# Changing a nanobody against a NIPSNAP family protein

The target is a NIPSNAP family protein from Chloroflexota.

Target sequence: MICFYSNQRKVNVIYELRIYECFAGKLSNLHDRFANHTMKLFEKQGITNIGYWVTDVGPNSNELTYILGFKDAAHRTKSWENFRNDPEWQKVFEESHADGIIVKNVRNQILIPTPYSPVK

Starting nanobody, numbered sequentially along the chain: QVQLQESGGGLVQPGGSLRLSCAASGSIGSINFMGWYRQTPGNQRELVATIYSSGDTKYADSLKGRFTISRENAENTVYLQMNSLKPEDTAIYYCKYASIGPLFTLEEYWGQGTQVTVSS

Predicted starting complex, target first:
């Protein structure tokens, strides 16, 4: 049996970059959902909020960029499953779309920090 | 892909009743919600009722008590029982099916709409 040391969590930590591209005029709806509900619901499921950004200068200003942290790949898989199945989240998600679709496209990347990253 | 099959609309006298049904088929998501919206000419679609896979429901405030939404989960079929119908209930009623996609985008499908006309 291979035993993992406590500092294996530093080596195995993964992050997920997510970029939500919104339909015209819908970015404020997405901000409201995240600020009022989604960030708390991530924490409820053990998902760590790392940071949230808007594009000031870039190819698309109508998007939300954010990074989440997970202990490892297994934790990510389980946490997303739990989040997806949370009835509170499902209601929030549905209600945020009462006036139509908000998000046009989502891109993601699963990231491992470099040894020199201040985020670990 | 999801197909929606609506039925049950028609012409009815004031005080009458109708039961709308909508069956979803195709690539049915494990986490989904269904509902009914209605639209009068020159106005946006408005919520009538939503039912989640958990069985929880939500109604438009003005319709509470006269309309009842129910669902057969095994058949992915939603029903709207409409009682004590009034001329102001005249509208096109749309079935909505929505599910949470792999990247947590909304995957939304609408029925073709069924006309409900309440007139003497």
């Amino acid at each position: 049996m291979i035993c993992f040391y406590s500092n294996q969590r530093k080596v195995n930590v993964i992050y997920e970059l997510r970029i939500y591209e919104c339909f015209a005029g819908k970015l404020s709806n997405l901000h409201d959902r995240f600020a009022n509900h989604t960030m708390k619901l991530f924490e409820k499921q053990g998902i760590t909020n790392i940071g949230y950004w808007v594009t000031d200068v870039g190819p698309n200003s109508n998007e939300l960029t954010y990074i989440l942290g997970f202990k490892d790949a297994a934790h990510r898989t389980k946490s997303w499953e739990n989040f997806r199945n949370d009835p509170e989240w499902q209601k929030v998600f549905e209600e945020s779309h009462a006036d139509g679709i908000i998000v046009k496209n989502v891109r993601n990347q699963i990231l491992i920090p470099t040894p020199y990253s201040p985020v670990k | 892909q999801v197909q929606l099959q609506e039925s049950g609309g028609g012409l009815v006298q004031p005080g009458g009743s109708l039961r709308l049904s909508c069956a979803a088929s195709g690539s049915i998501g494990s986490i989904n919600f269904m509902g009914w919206y209605r639209q009068t000419p020159g106005n946006q679609r408005e919520l009538v009722a939503t039912i989640y896979s958990s069985g929880d429901t939500k109604y438009a405030d003005s319709l509470k008590g006269r309309f009842t939404i129910s669902r057969e989960n095994a058949e992915n079929t939603v029903y709207l029982q409409m009682n004590s119908l009034k001329p102001e209930d005249t509208a096109i009623y749309y079935c909505k099916y929505a599910s949470i996609g792999p990247l947590f985008t909304l995957e939304e499908y609408w029925g073709q709409g069924t006309q409900v006309t309440v007139s003497s």

All structures and outcomes here are computed predictions, untested by experiment.

Trial 1. Say we engineer Y52N+F104D into the starting binder. Is a gain, a loss or no real change in binding predicted? Result: A large loss. The binder's Tyr52, in CDR2, lies against target Lys91 and Glu94 and hydrogen-bonds to the latter. Its Phe104, in CDR3, meets Trp80, Phe83 and Arg84 on a target helix. The variant has no reliable placement, plausibly because small polar groups cannot replace these rings. The starting binder remains the current lead.

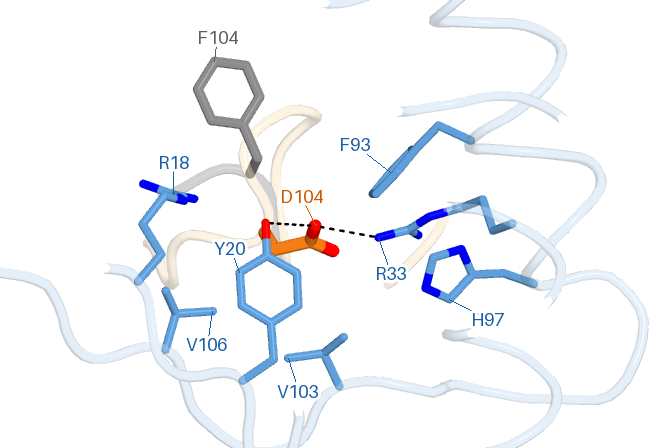
F104D (old side chain gray, new orange) is shown with target residues in blue, including Arg18, Tyr20 and Phe93. These views use one predicted model apiece and draw its polar contacts as dashes; some don't hold up in repeat predictions, and the text doesn't count them.

Trial 2. Does Y52H+F104D reduce the binder's predicted affinity? Result: Yes, it seems to decrease, and the placement is again uncertain. Only position 52 differs from trial 1, so the milder loss suggests that histidine's ring substitutes for tyrosine better than asparagine does. Both variants put a charge where a hydrophobic ring sat at binder position 104.

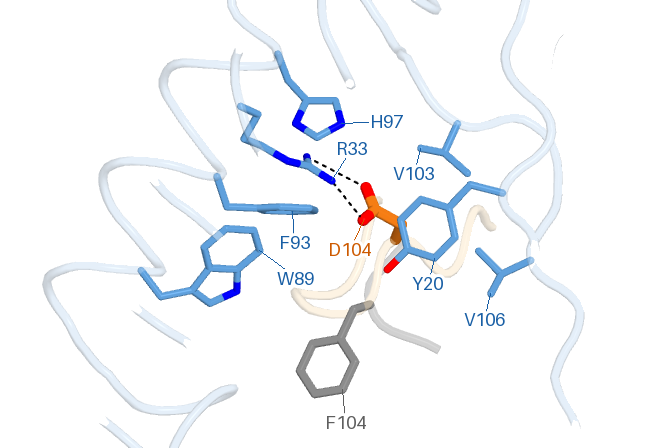
F104D is shown with target Tyr20, Trp89 and Phe93.

Trial 3. What is the expected affinity change for Y52M+T105M? Result: An increase. The binder's Met52 gives up the hydrogen bond but touches target Gln90 as well as Lys91 and Glu94. In CDR3, Met105 reaches target Asn105 and Val106 on a strand, where threonine met only Val106. Broader nonpolar contact may outweigh the lost polar links, which include binder Lys58's salt bridge to target Glu95. This becomes the current lead.

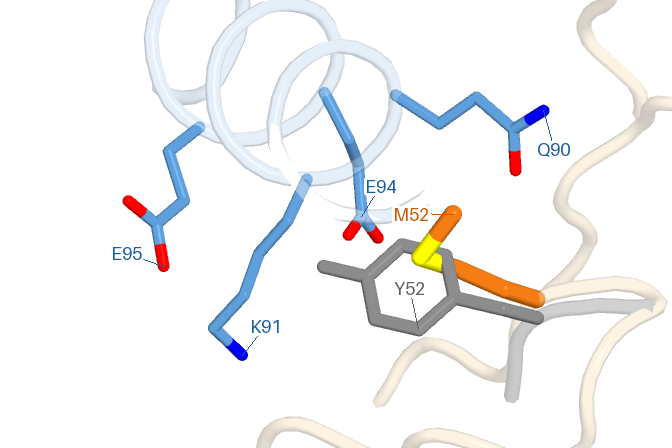
Y52M is shown with target Gln90, Lys91, Glu94 and Glu95.

Trial 4. Does M52F+A98G+L106P disrupt the predicted association with the target? Result: No, association is promoted. The binder's Phe52 keeps methionine's partners, and position 98 makes no steady contact before or after. Pro106 retains leucine's contacts with target Phe93, His97 and Ile101 and adds Val103. Proline may also stiffen CDR3, though no single change can be credited. All three enter the current lead.

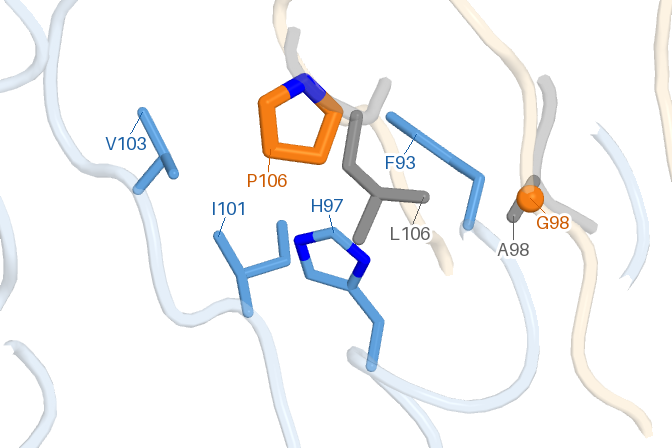
L106P and A98G are shown with target Phe93, His97, Ile101 and Val103.

Trial 5. If we introduce T50S+S99R, does predicted binding go down? Result: Yes, it drops sharply. The binder's Ser50, in CDR2, still hydrogen-bonds to target Glu94 but loses threonine's close fit against it. Arg99, like serine, only grazes target Phe93. Elsewhere, binder Ile31 leaves target Arg84 and Gln90, and Lys58 loses its salt bridge to Glu94. New contacts from binder Ser53 and Ser54 apparently do not compensate.

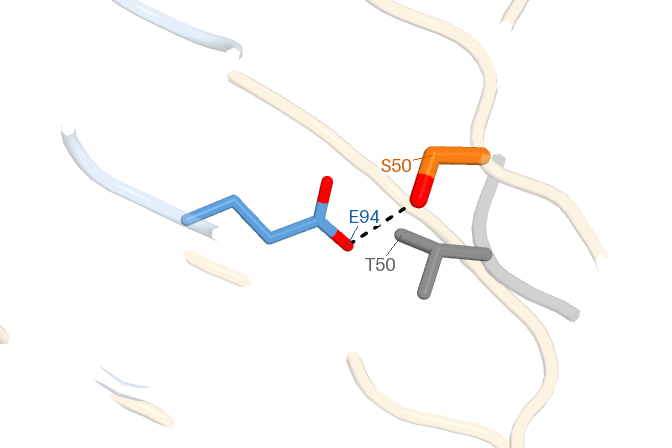
T50S is shown with target Glu94.

Trial 6. Is M105T+E108D predicted to improve binding, or is it a liability? Result: It is a serious liability, leaving no dependable pose. In the current lead, the binder's Met105 spans target Lys104, Asn105 and Val106, while its Glu108 rests against target Ile101. Both replacements are shorter, so lost reach is a possible cause, although the starting binder does dock with Thr105.

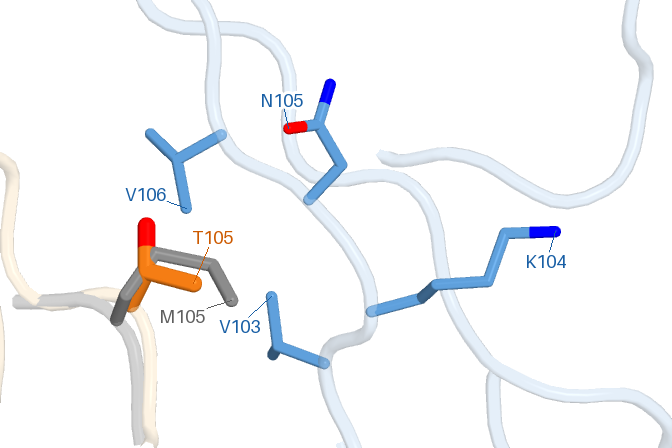
M105T is shown with target Val103, Lys104, Asn105 and Val106.

Trial 7. Say we make F33I+G101Y+F104L. Should we expect a gain, a loss or no real change? Result: A large predicted loss, with no settled placement. The changes remove the binder's CDR1 ring from target Phe93 and Glu94, enlarge a glycine whose backbone hydrogen-bonds to target Arg84, and trim the side chain facing Trp80 and Phe83. This trial cannot tell which is responsible.

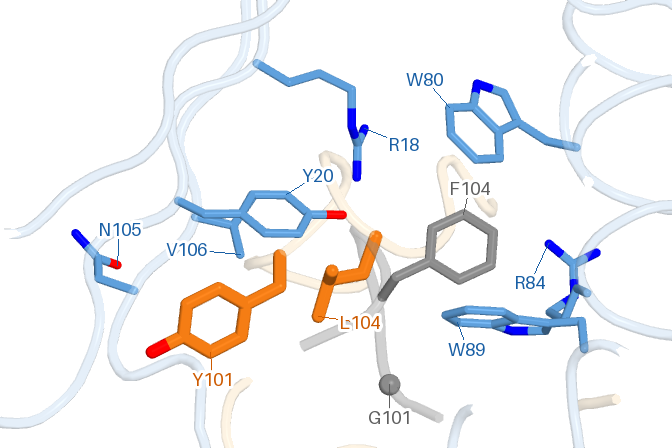
F104L and G101Y are shown with target Trp80, Arg84 and Trp89.

Trial 8. Does F33N+I100Y+F104W reduce predicted affinity? Result: Yes, it seems to fall steeply, and the complex is unresolved. Asn33 takes away the binder's ring beside target Phe93. The binder's Ile100 also touches Phe93, and its backbone bonds to target Arg84. Larger rings at binder positions 100 and 104 may crowd this region.

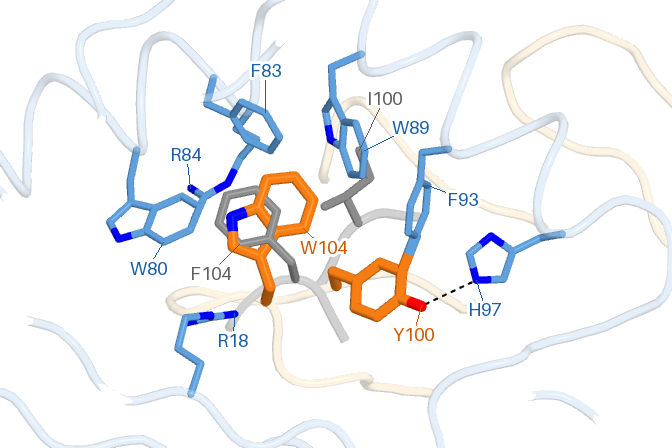
F104W and I100Y are shown with target Trp80, Phe83, Arg84 and Phe93.

Trial 9. What affinity change is expected for I31Q+L103E? Result: A decrease. The binder's Gln31, in CDR1, trades isoleucine's contacts with target Arg84 and Gln90 for Phe93. Glu103 keeps the backbone bond to target Arg18, forms a salt bridge with Arg76 and hydrogen-bonds to Asn108, but it leaves Val106 and approaches the like-charged Glu16. The binder shifts, and its Phe33 and Thr50 lose target Glu94, which may cost more than the new polar links supply.

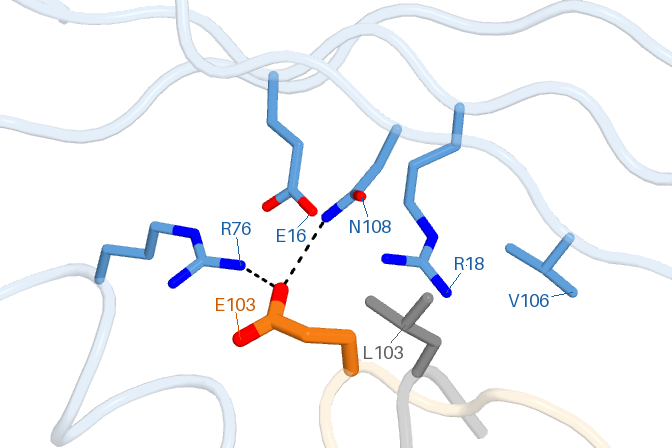
L103E is shown with target Glu16, Arg18, Arg76, Val106 and Asn108.

Trial 10. Does S99A+E108G disrupt association in the prediction? Result: Yes, association is weakened. Binder position 99 only brushes target Phe93 either way. Gly108 nearly loses the contact that glutamate makes with target Ile101, suggesting that glutamate's carbon chain usefully covers this hydrophobic loop residue. Glycine could also loosen CDR3.

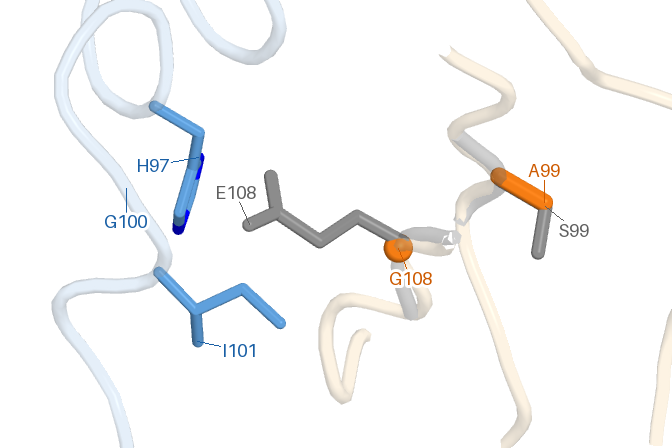
E108G and S99A are shown with target His97, Gly100 and Ile101.

Trial 11. If we introduce F104A+P106E, is binding expected to go down? Result: Yes, by a lot. The binder's Ala104 no longer reaches target Trp80, Phe83 or Arg84. Glu106 gains a salt bridge to target Arg33 and a hydrogen bond to His97 but loses Ile101. Binder Phe52 and Asp56 also release target Lys91. The polar gains seem a poor exchange for the lost packing.

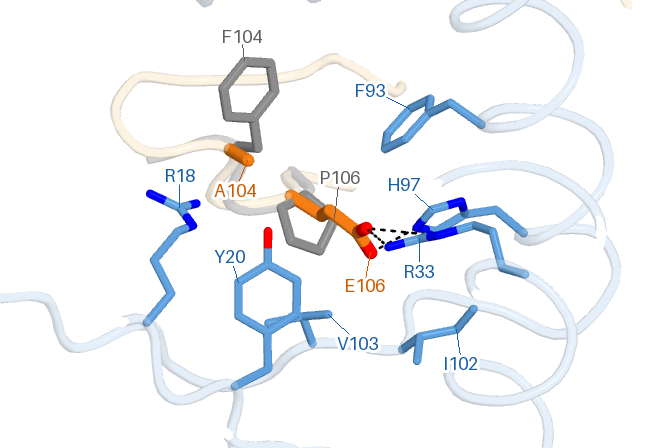
P106E and F104A are shown with target Arg18, Arg33, Phe93 and His97.

Trial 12. Does F104D+M105T+P106L improve predicted binding, or is it a liability? Result: It is a major liability, with no trustworthy pose. Binder positions 105 and 106 revert to their starting residues, which dock well enough in the original. That points to Asp104, which would put a charge against target Trp80 and Phe83, though the reversions may contribute.

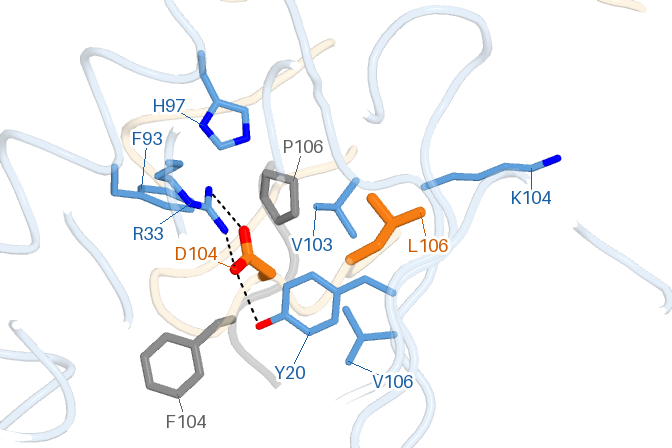
F104D and P106L are shown with target Tyr20, Phe93, His97 and Val103.

Trial 13. Say we build I100F+P102D+F104I. Is the prediction a gain, a loss or no real change? Result: A large loss, and the binder finds no clear position. Its Pro102 hardly contacts target Arg84 but may shape the loop between Ile100, against target Phe93, and Phe104, against Trp80. Removing the proline while reshaping both side chains could disturb that fit.

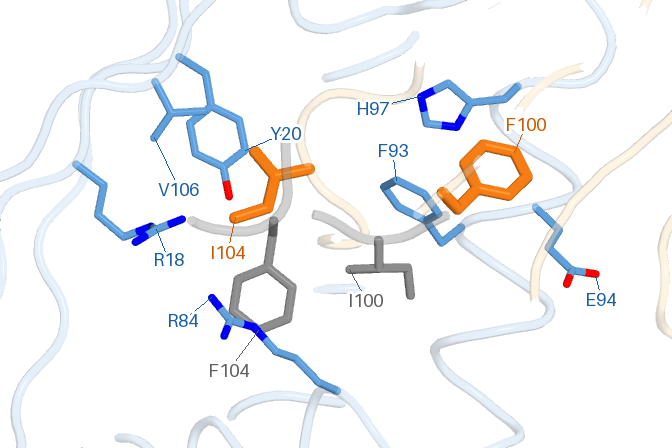
F104I and I100F are shown with target Arg18, Tyr20, Arg84 and Phe93.

Trial 14. Does T50S+F52L+E107W lower the computed affinity? Result: Yes, it seems to decrease. The binder's Ser50 again keeps only its hydrogen bond to target Glu94. Leu52 holds target Gln90 and Lys91 but misses Glu94, and binder Lys58 loses its salt bridge there. Trp107, like glutamate, merely skims target Ile101. A looser hold on Glu94 is the likeliest explanation.

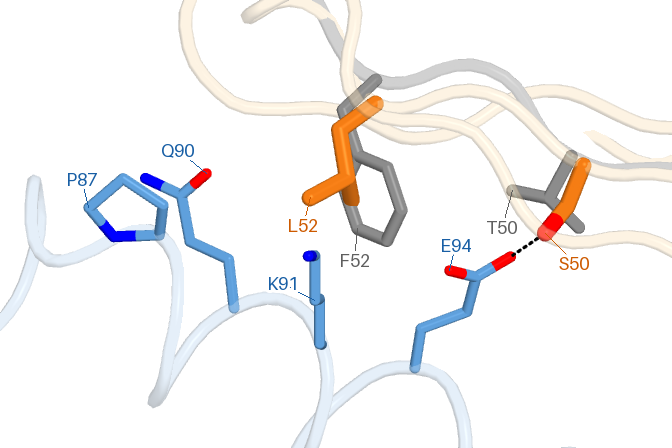
F52L and T50S are shown with target Pro87, Gln90, Lys91 and Glu94.

Trial 15. What is the expected affinity change for F33Y+F104L? Result: An increase. The binder's Tyr33 keeps a ring against target Phe93 and Glu94, and Leu104 still meets Trp80, Phe83 and Arg84. No contact is added, so the contacts do not explain the gain. Position 104 evidently need not be aromatic, which casts suspicion on the other changes in trial 7. This becomes the current lead.

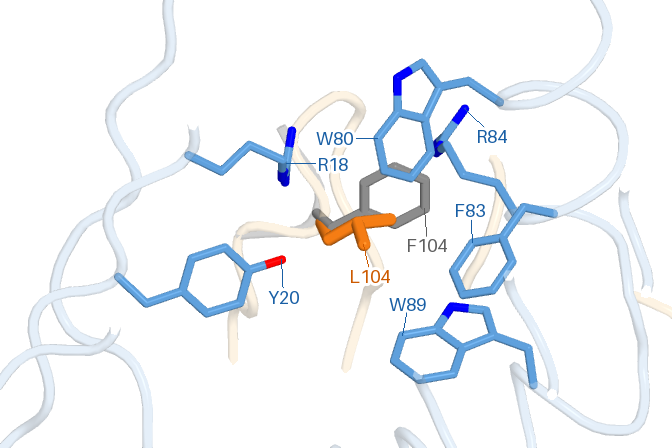
F104L is shown with target Trp80, Phe83, Arg84 and Trp89.

Trial 16. Is I31P+I100L predicted to disrupt association? Result: Yes, association is disrupted. The binder's Pro31 keeps target Gln90 but exchanges Arg84 for Phe93. Leu100 preserves the backbone bond to Arg84 and contact with Phe93 while trading Gln90 for Trp89. As in trial 9, the pose shifts and binder positions 33 and 50 lose target Glu94. Both trials replace Ile31, hinting that it helps seat the binder.

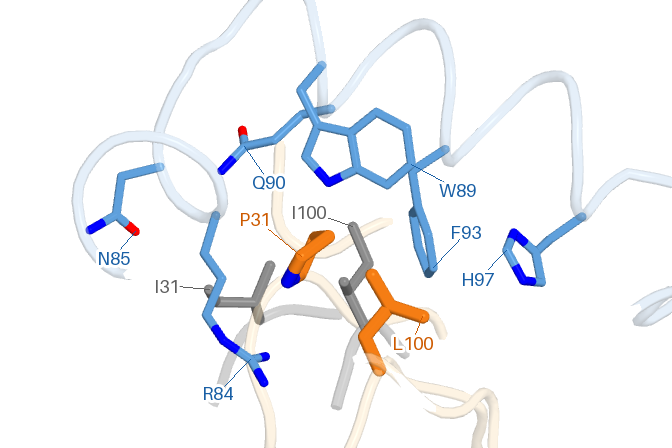
I100L and I31P are shown with target Arg84, Trp89, Gln90 and Phe93.

Trial 17. If we introduce D56E+S99T, does predicted binding go down? Result: Yes, it drops. The binder's Glu56, in CDR2, keeps the salt bridge to target Lys91 but loses aspartate's snug contact with it and comes near target Glu95, where repulsion is plausible. Thr99 remains at the fringe of target Phe93.

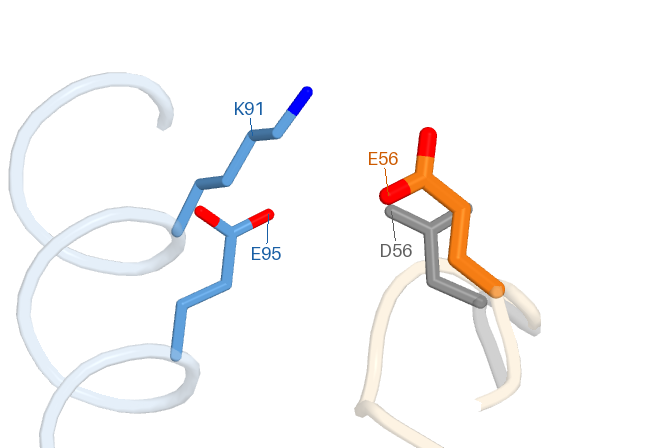
D56E is shown with target Lys91 and Glu95, the old binder laid onto the new pose.

The best design is that of trial 15, carrying F33Y+Y52F+A98G+F104L+T105M+L106P. It has a confidently modelled interface and is predicted to bind far better than the starting nanobody.

Final sequence: QVQLQESGGGLVQPGGSLRLSCAASGSIGSINYMGWYRQTPGNQRELVATIFSSGDTKYADSLKGRFTISRENAENTVYLQMNSLKPEDTAIYYCKYGSIGPLLMPEEYWGQGTQVTVSS

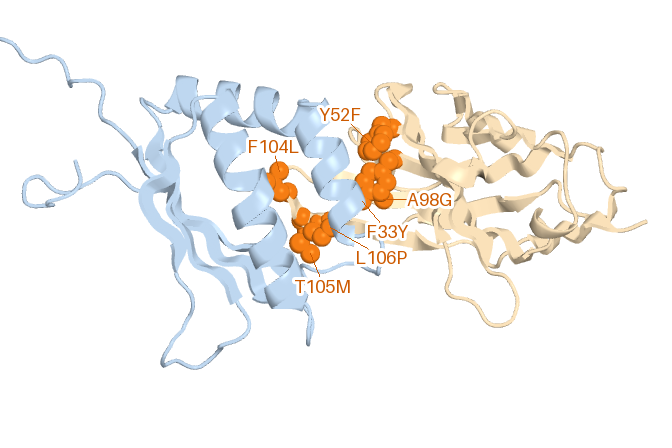
The final complex shows the target in pale blue and the binder in pale orange, with side chains that differ from the start as orange spheres.

For this target, the predictions favor a largely hydrophobic CDR3. At binder position 104, leucine or phenylalanine suits target Trp80, Phe83 and Arg84. Binder Met105 lies along the target's Lys104 and Asn105, Pro106 fits among Phe93, His97, Ile101 and Val103, and the long Glu108 covers Ile101. Binder Ile100, Gly101 and Leu103 supply backbone hydrogen bonds to target Arg84 and Arg18.

The predictions also favor a close hold around target Glu94, with aromatic rings at binder positions 33 and 52, threonine at 50 and lysine at 58. Alongside these, binder Ile31 meets target Arg84 and Gln90, and the short Asp56 pairs with Lys91.

They disfavor aspartate or alanine at binder position 104, glutamate in place of the hydrophobic residues at 103 and 106, bulky rings at 100 and 101, and shorter side chains at 50 and 108. Changes that loosen the hold on target Glu94 also fare poorly. Because every trial combines changes, these preferences are inferred from combinations and are less certain for any one residue.